Scientist: The target is the FKBP-type PPIase domain of trigger factor from Roseiflexus sp. Its sequence mixes many acidic residues with hydrophobic ones, so a binder must cover nonpolar surface without stranding charges away from water. Which side chains manage that?

The target sequence is: GDQLTVQIETFVDGEPLNPRAEGEDIPQSTLVLDPERIVPGLYEALVGVSPNTMVDVTVRMSDDHENERVRGRDVRFVVNVLDVQERLLP

The starting minibinder, of 94 residues, is: QRFFGFSPEFERELEELLRDRDLMRRFRRYLEEREEVEIELFGITFRMEARGSAEGIIRTIIGYNLLILGPPPGLPSPRDYRRALRRFLDRAEQ

Colleague: We can judge each round of swaps against the incumbent, the best design so far. All structures and binding outcomes here are computed, and none is measured.

Scientist: The first round pairs R2V, in the binder's opening loop, with Y64N in helix 3. What happens?

Colleague: Predicted binding is about unchanged, so the start remains the incumbent. V2 rests against target N18, and N64 hydrogen-bonds to the same residue. The start has no reliably placed interface, so there are no old contacts to compare.

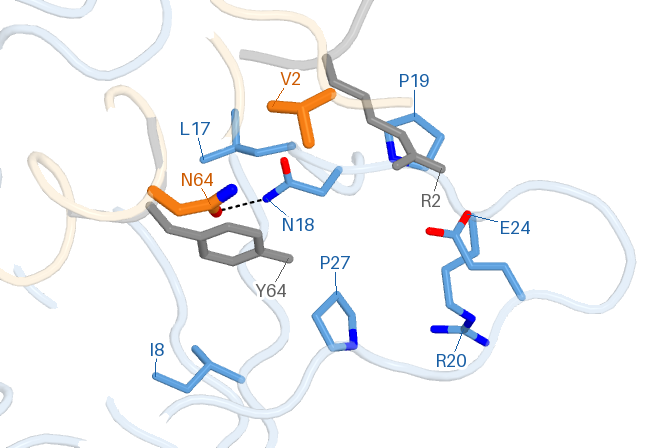
Binder swaps R2V and Y64N near target I8, L17, N18 and P19, with old side chains gray, new ones orange and target residues blue. The close-ups each come from a single predicted structure, whose polar contacts are dashed; the discussion ignores those that don't recur across predictions.

Scientist: What about E32R in helix 2, with P72E in a loop?

Colleague: The pair is predicted to be tolerated, without gain, and is not kept. R32 finds no lasting partner, while E72 only grazes target E36, a like charge.

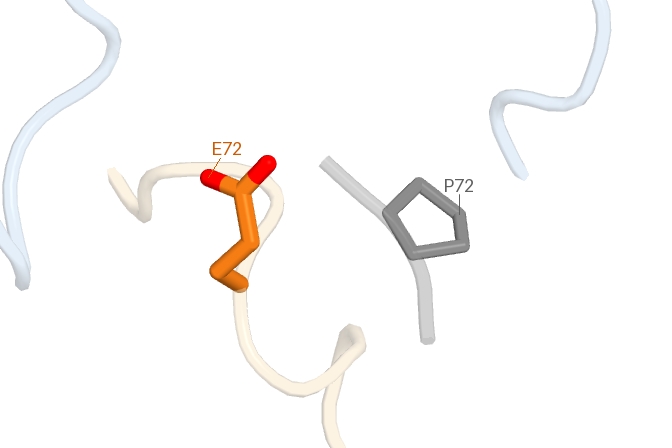
P72E, with the old binder laid onto the new pose and no target residue close enough to draw.

Scientist: And M48T, in strand 2?

Colleague: Predicted binding stays much the same, and methionine remains. Threonine is shorter and more polar, but neither version settles convincingly on the target, so contacts tell us nothing.

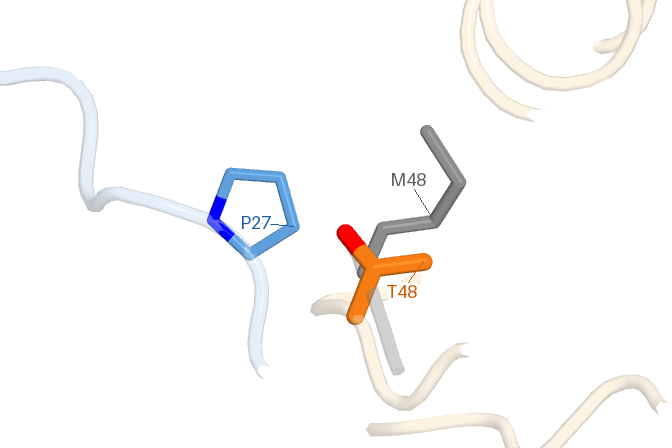
M48T with target P27.

Scientist: What does L67R do in helix 3?

Colleague: It gives a poorer predicted binder, so leucine stays. Placement is uncertain before and after. The position may prefer a hydrophobic side chain to a charge, but that is an inference.

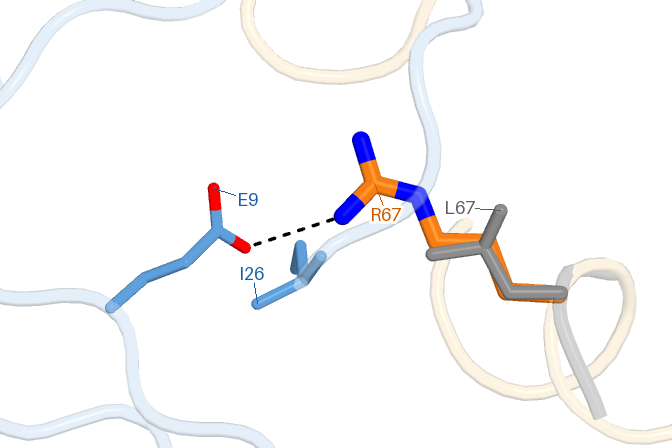
L67R with target E9 and I26, the old binder laid onto the new pose.

Scientist: How does F3W fare in the opening loop?

Colleague: It is predicted to be tolerated, and the incumbent stands. W3 lies against target N18 and P19, and its backbone hydrogen-bonds to target R69. The larger ring finds a surface, but with no evident advantage.

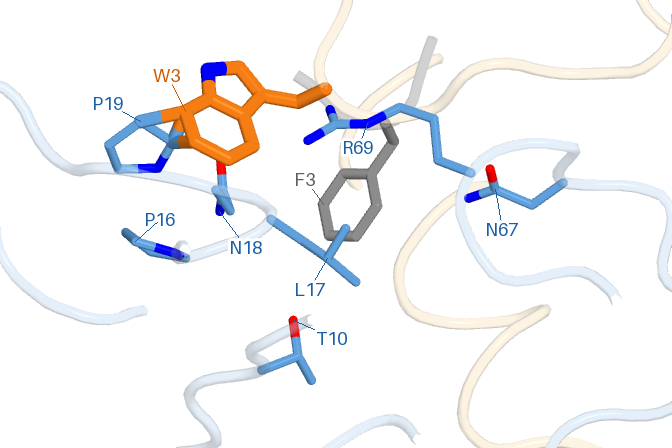
F3W with target N18, P19 and R69.

Scientist: And F6L, in the same loop?

Colleague: Predicted binding is reduced, so phenylalanine stays. Leucine keeps the hydrophobic character but gives up the aromatic ring. With neither version dependably docked, the cause is unclear.

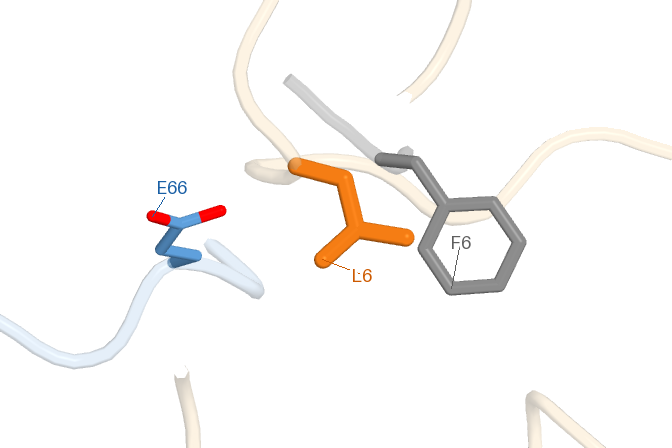
F6L with target E66, the old binder laid onto the new pose.

Scientist: What comes of E49R in strand 2, with G70D in the loop after helix 3?

Colleague: Predicted binding is improved, and both swaps enter the incumbent. There is now a defined interface: binder D70 pairs its backbone with that of target R37 and nestles against target V39 and P40. R49 has no consistent partner. Aspartate may restrain a loop that glycine leaves flexible, and arginine may suit an acidic target better than glutamate, but neither swap can be credited alone.

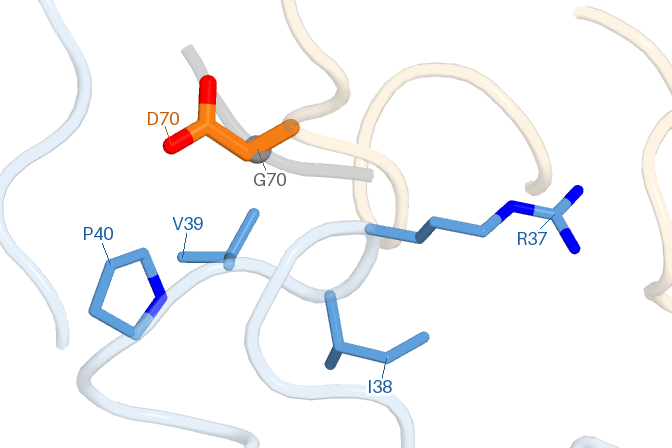
G70D with target R37, I38, V39 and P40.

Scientist: On that background, what does Y64T do in helix 3?

Colleague: The modelled interaction gets weaker, and tyrosine is retained. Y64 leans on target N18, whereas threonine holds no persistent contact. Binder D70 also loses target P40, and binder L75 loses target H65. Tyrosine's reach probably matters here. The tolerated Y64N is shorter too, but it comes with another swap and is compared with a poorly placed start.

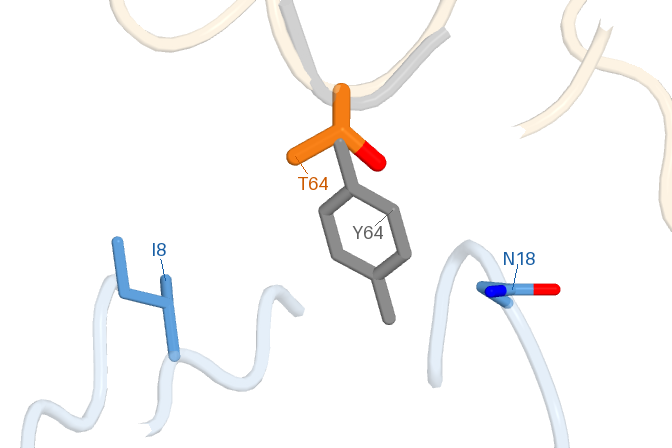
Y64T with target I8 and N18.

Scientist: Suppose T45F in strand 2 comes with L75D, in the loop after helix 3.

Colleague: That is a far poorer predicted binder, and both swaps are dropped. Beforehand, T45 pairs backbone to backbone with target T30, and L75 touches target H65. Afterwards, the binder has no trustworthy placement. Losing a strand-favoring threonine or putting charge into a nonpolar contact could each be responsible.

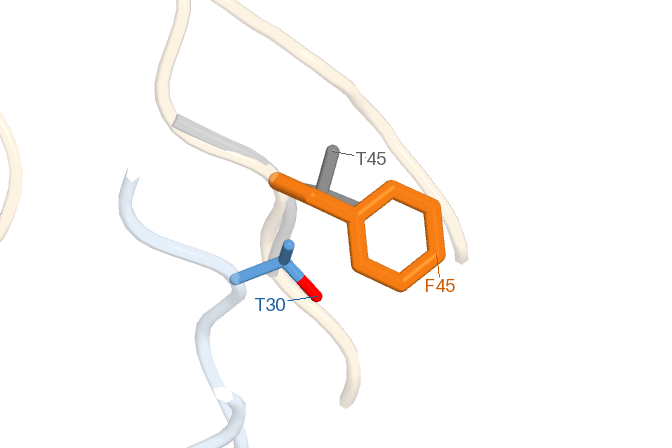
T45F with target T30.

Scientist: What about I68L in helix 3?

Colleague: It is predicted to be damaging, so isoleucine stays. Both residues contact target I8 and hydrogen-bond to the backbone of target V39, but only isoleucine also reaches target L42. Since the two are isomers, the fit seems to depend on where the side chain branches.

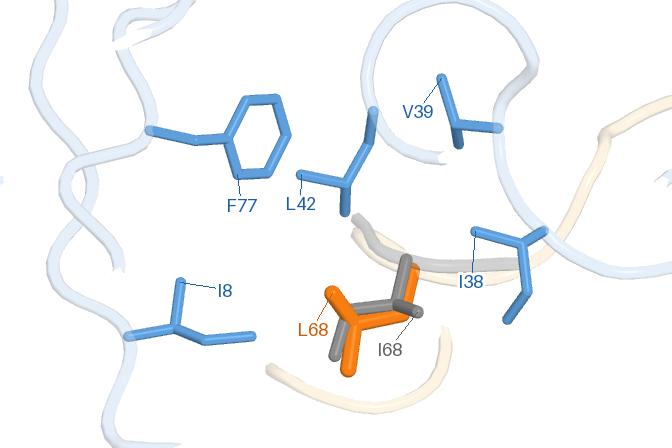
I68L with target I8, V39 and L42.

Scientist: And F42W, in the loop before strand 2?

Colleague: Predicted binding is greatly improved, and W42 joins the incumbent. Its own contact, a backbone hydrogen bond to target R37, is the same as phenylalanine's. Elsewhere, binder F3, Y64 and L69 gain contacts with target N18, I8 and R37, respectively. Binder D70 loses its backbone bond to target R37 and its contact with P40, and binder L75 leaves target H65. The larger ring may reseat the binder, though these contacts do not explain so large a gain.

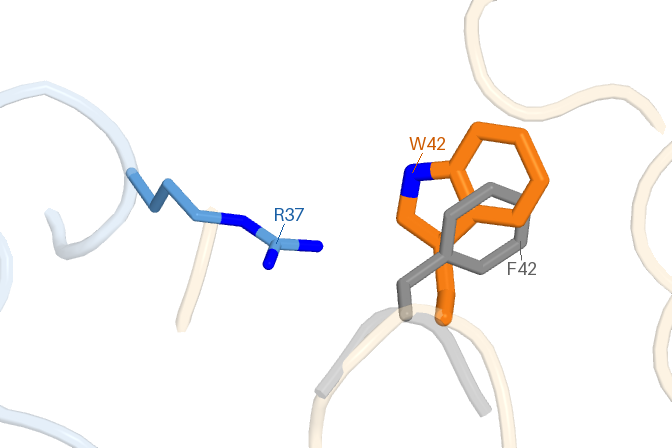
F42W with target R37.

Scientist: How does G56R in helix 3 turn out?

Colleague: The modelled interaction gets stronger, and the swap is carried forward. Glycine has no regular contact, whereas arginine hydrogen-bonds to the backbone of target P19 and lies along target E24, forming a salt bridge with it. A long, positive side chain plausibly suits this acidic loop.

Other contacts shift too. Binder R2 gains a salt bridge with target E68, F4 a backbone hydrogen bond to target N67, and I44 a contact with target L31. Binder L67, I68 and L69 release target F77, L42 and R37, respectively.

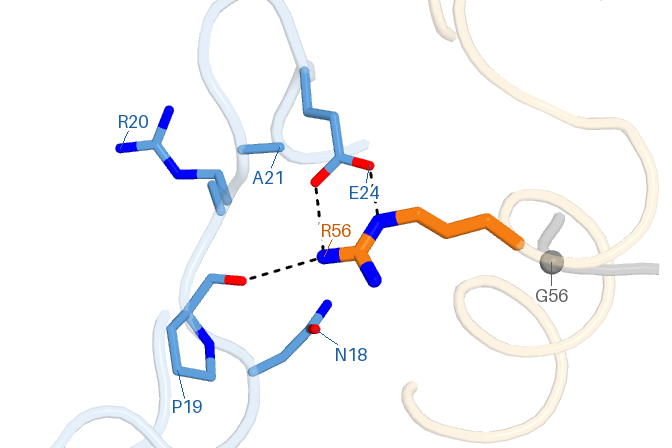
G56R with target P19, A21 and E24.

Scientist: What is the effect of F46L in strand 2?

Colleague: Predicted binding is reduced, and phenylalanine stays. Either side chain sits against target S29, so the local contact offers no explanation. Farther away, binder F3 picks up target L17 and N67, while F4 loses its packing against target L17 and N18, and R2 loses its salt bridge. The ring may help set the binder's overall seating.

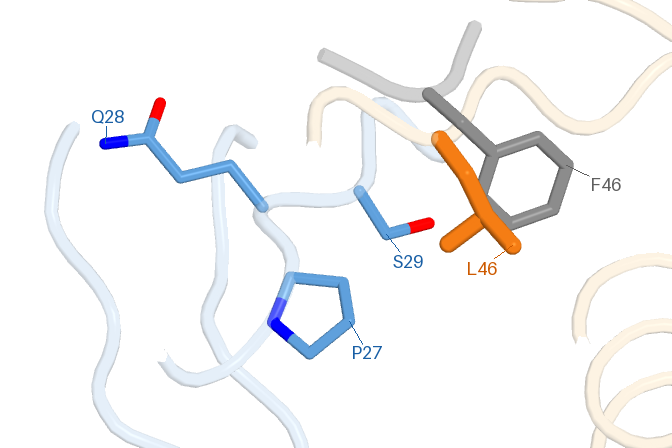
F46L with target P27, Q28 and S29.

Scientist: And R47Y in strand 2, together with L67W in helix 3?

Colleague: The pair is predicted to be severely damaging, and neither is kept. Y47 preserves the backbone pairing with target Q28 and adds packing there. W67 retains leucine's contacts with target T10, L17 and V70, adding target N67 and a hydrogen bond to N18. Binder R51 and L75 also gain target G23 and E66, respectively.

However, binder R2 loses its salt bridge, and F4 and S7 lose backbone bonds to target N67 and E66. Tryptophan might crowd that target loop, or removing arginine might cost electrostatic attraction. This round cannot separate the two.

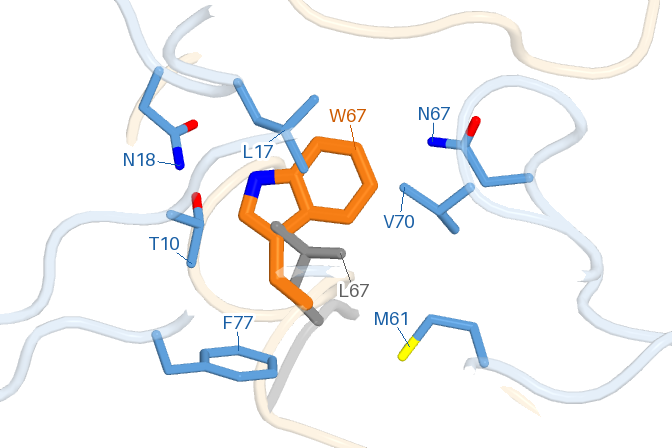
L67W with target T10, L17, N18, N67 and V70.

Scientist: Back in the opening loop, what does F3Q do?

Colleague: It makes a better predicted binder, which becomes the incumbent. Phenylalanine merely rests on target N18, while glutamine hydrogen-bonds to it. Binder Q1 gains contact with target P19, although R2 loses its salt bridge to target E68. As tryptophan brings no gain on the starting background, a polar partner seems more useful here than ring area.

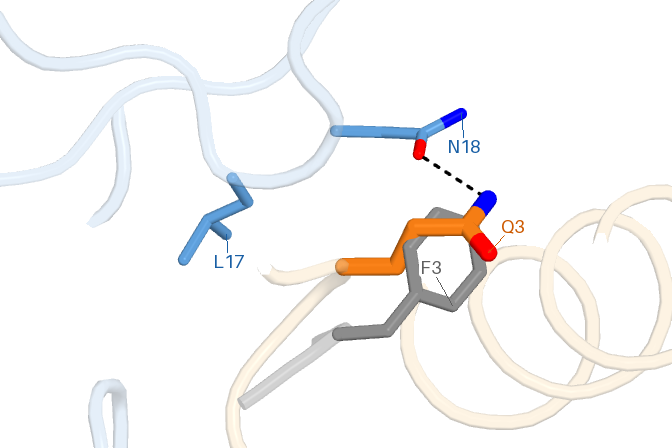
F3Q with target L17 and N18.

Scientist: And R2W, next door?

Colleague: The modelled interaction gets much weaker, so arginine stays. R2 only brushes target L17 and P19, whereas tryptophan presses against both and N18. But binder Q1 loses target P19, and F4 loses its packing and backbone pairing with target L17. Far away, binder D70 picks up target M61 and S62. The ring seems to compete with its neighbors for one loop and shift the binder.

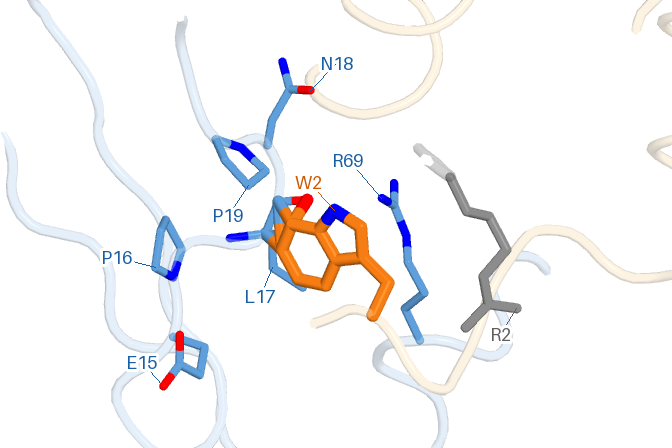
R2W with target L17, N18 and P19, the old binder laid onto the new pose.

Scientist: Which design is best overall?

Colleague: The one carrying F3Q, F42W, E49R, G56R and G70D. It is a far better predicted binder than the start, with a confidently modelled interface.

Its sequence is: QRQFGFSPEFERELEELLRDRDLMRRFRRYLEEREEVEIELWGITFRMRARGSAERIIRTIIGYNLLILDPPPGLPSPRDYRRALRRFLDRAEQ

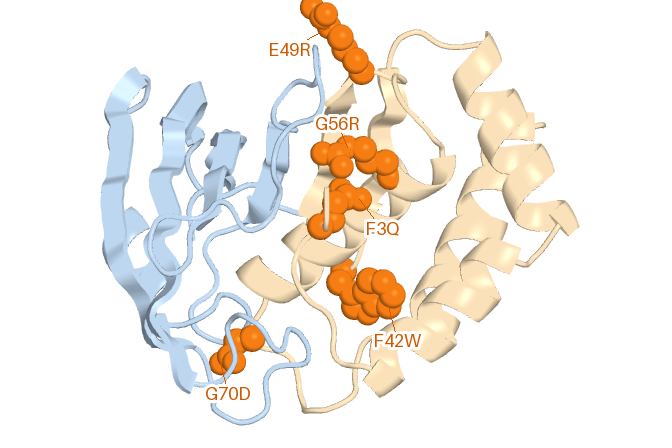
The whole final complex, with the target pale blue, the binder pale orange and side chains that differ from the start as orange spheres.

Scientist: So what does this target want from a binder?

Colleague: The predictions favor a framework of backbone hydrogen bonds. Binder T45 and R47 pair with the target strand at T30 and Q28. Binder F4, G5 and S7 pair with target L17, E68 and E66, and binder I68 and D70 with target V39 and R37.

Within that framework, they favor well-fitted hydrophobic side chains on the binder: tyrosine at 64 against target I8 and P27, leucine at 67 against target T10, L17 and V70, and isoleucine at 68 against target I8. Phenylalanine at 46 and tryptophan at 42 are also preferred, perhaps indirectly. The target's polar loop is best matched by glutamine at 3 for target N18 and arginine at 56 for target E24. Binder R49 ends up in a salt bridge with target D25, though its own contribution is not isolated.

The predictions disfavor trimming binder positions 6 or 46 to leucine, threonine at 64, arginine at 67, leucine at 68 and tryptophan at 2. They also disfavor T45F with L75D, and R47Y with L67W. Above all, they caution against bulk that gains local contacts at the expense of the opening loop's backbone bonds.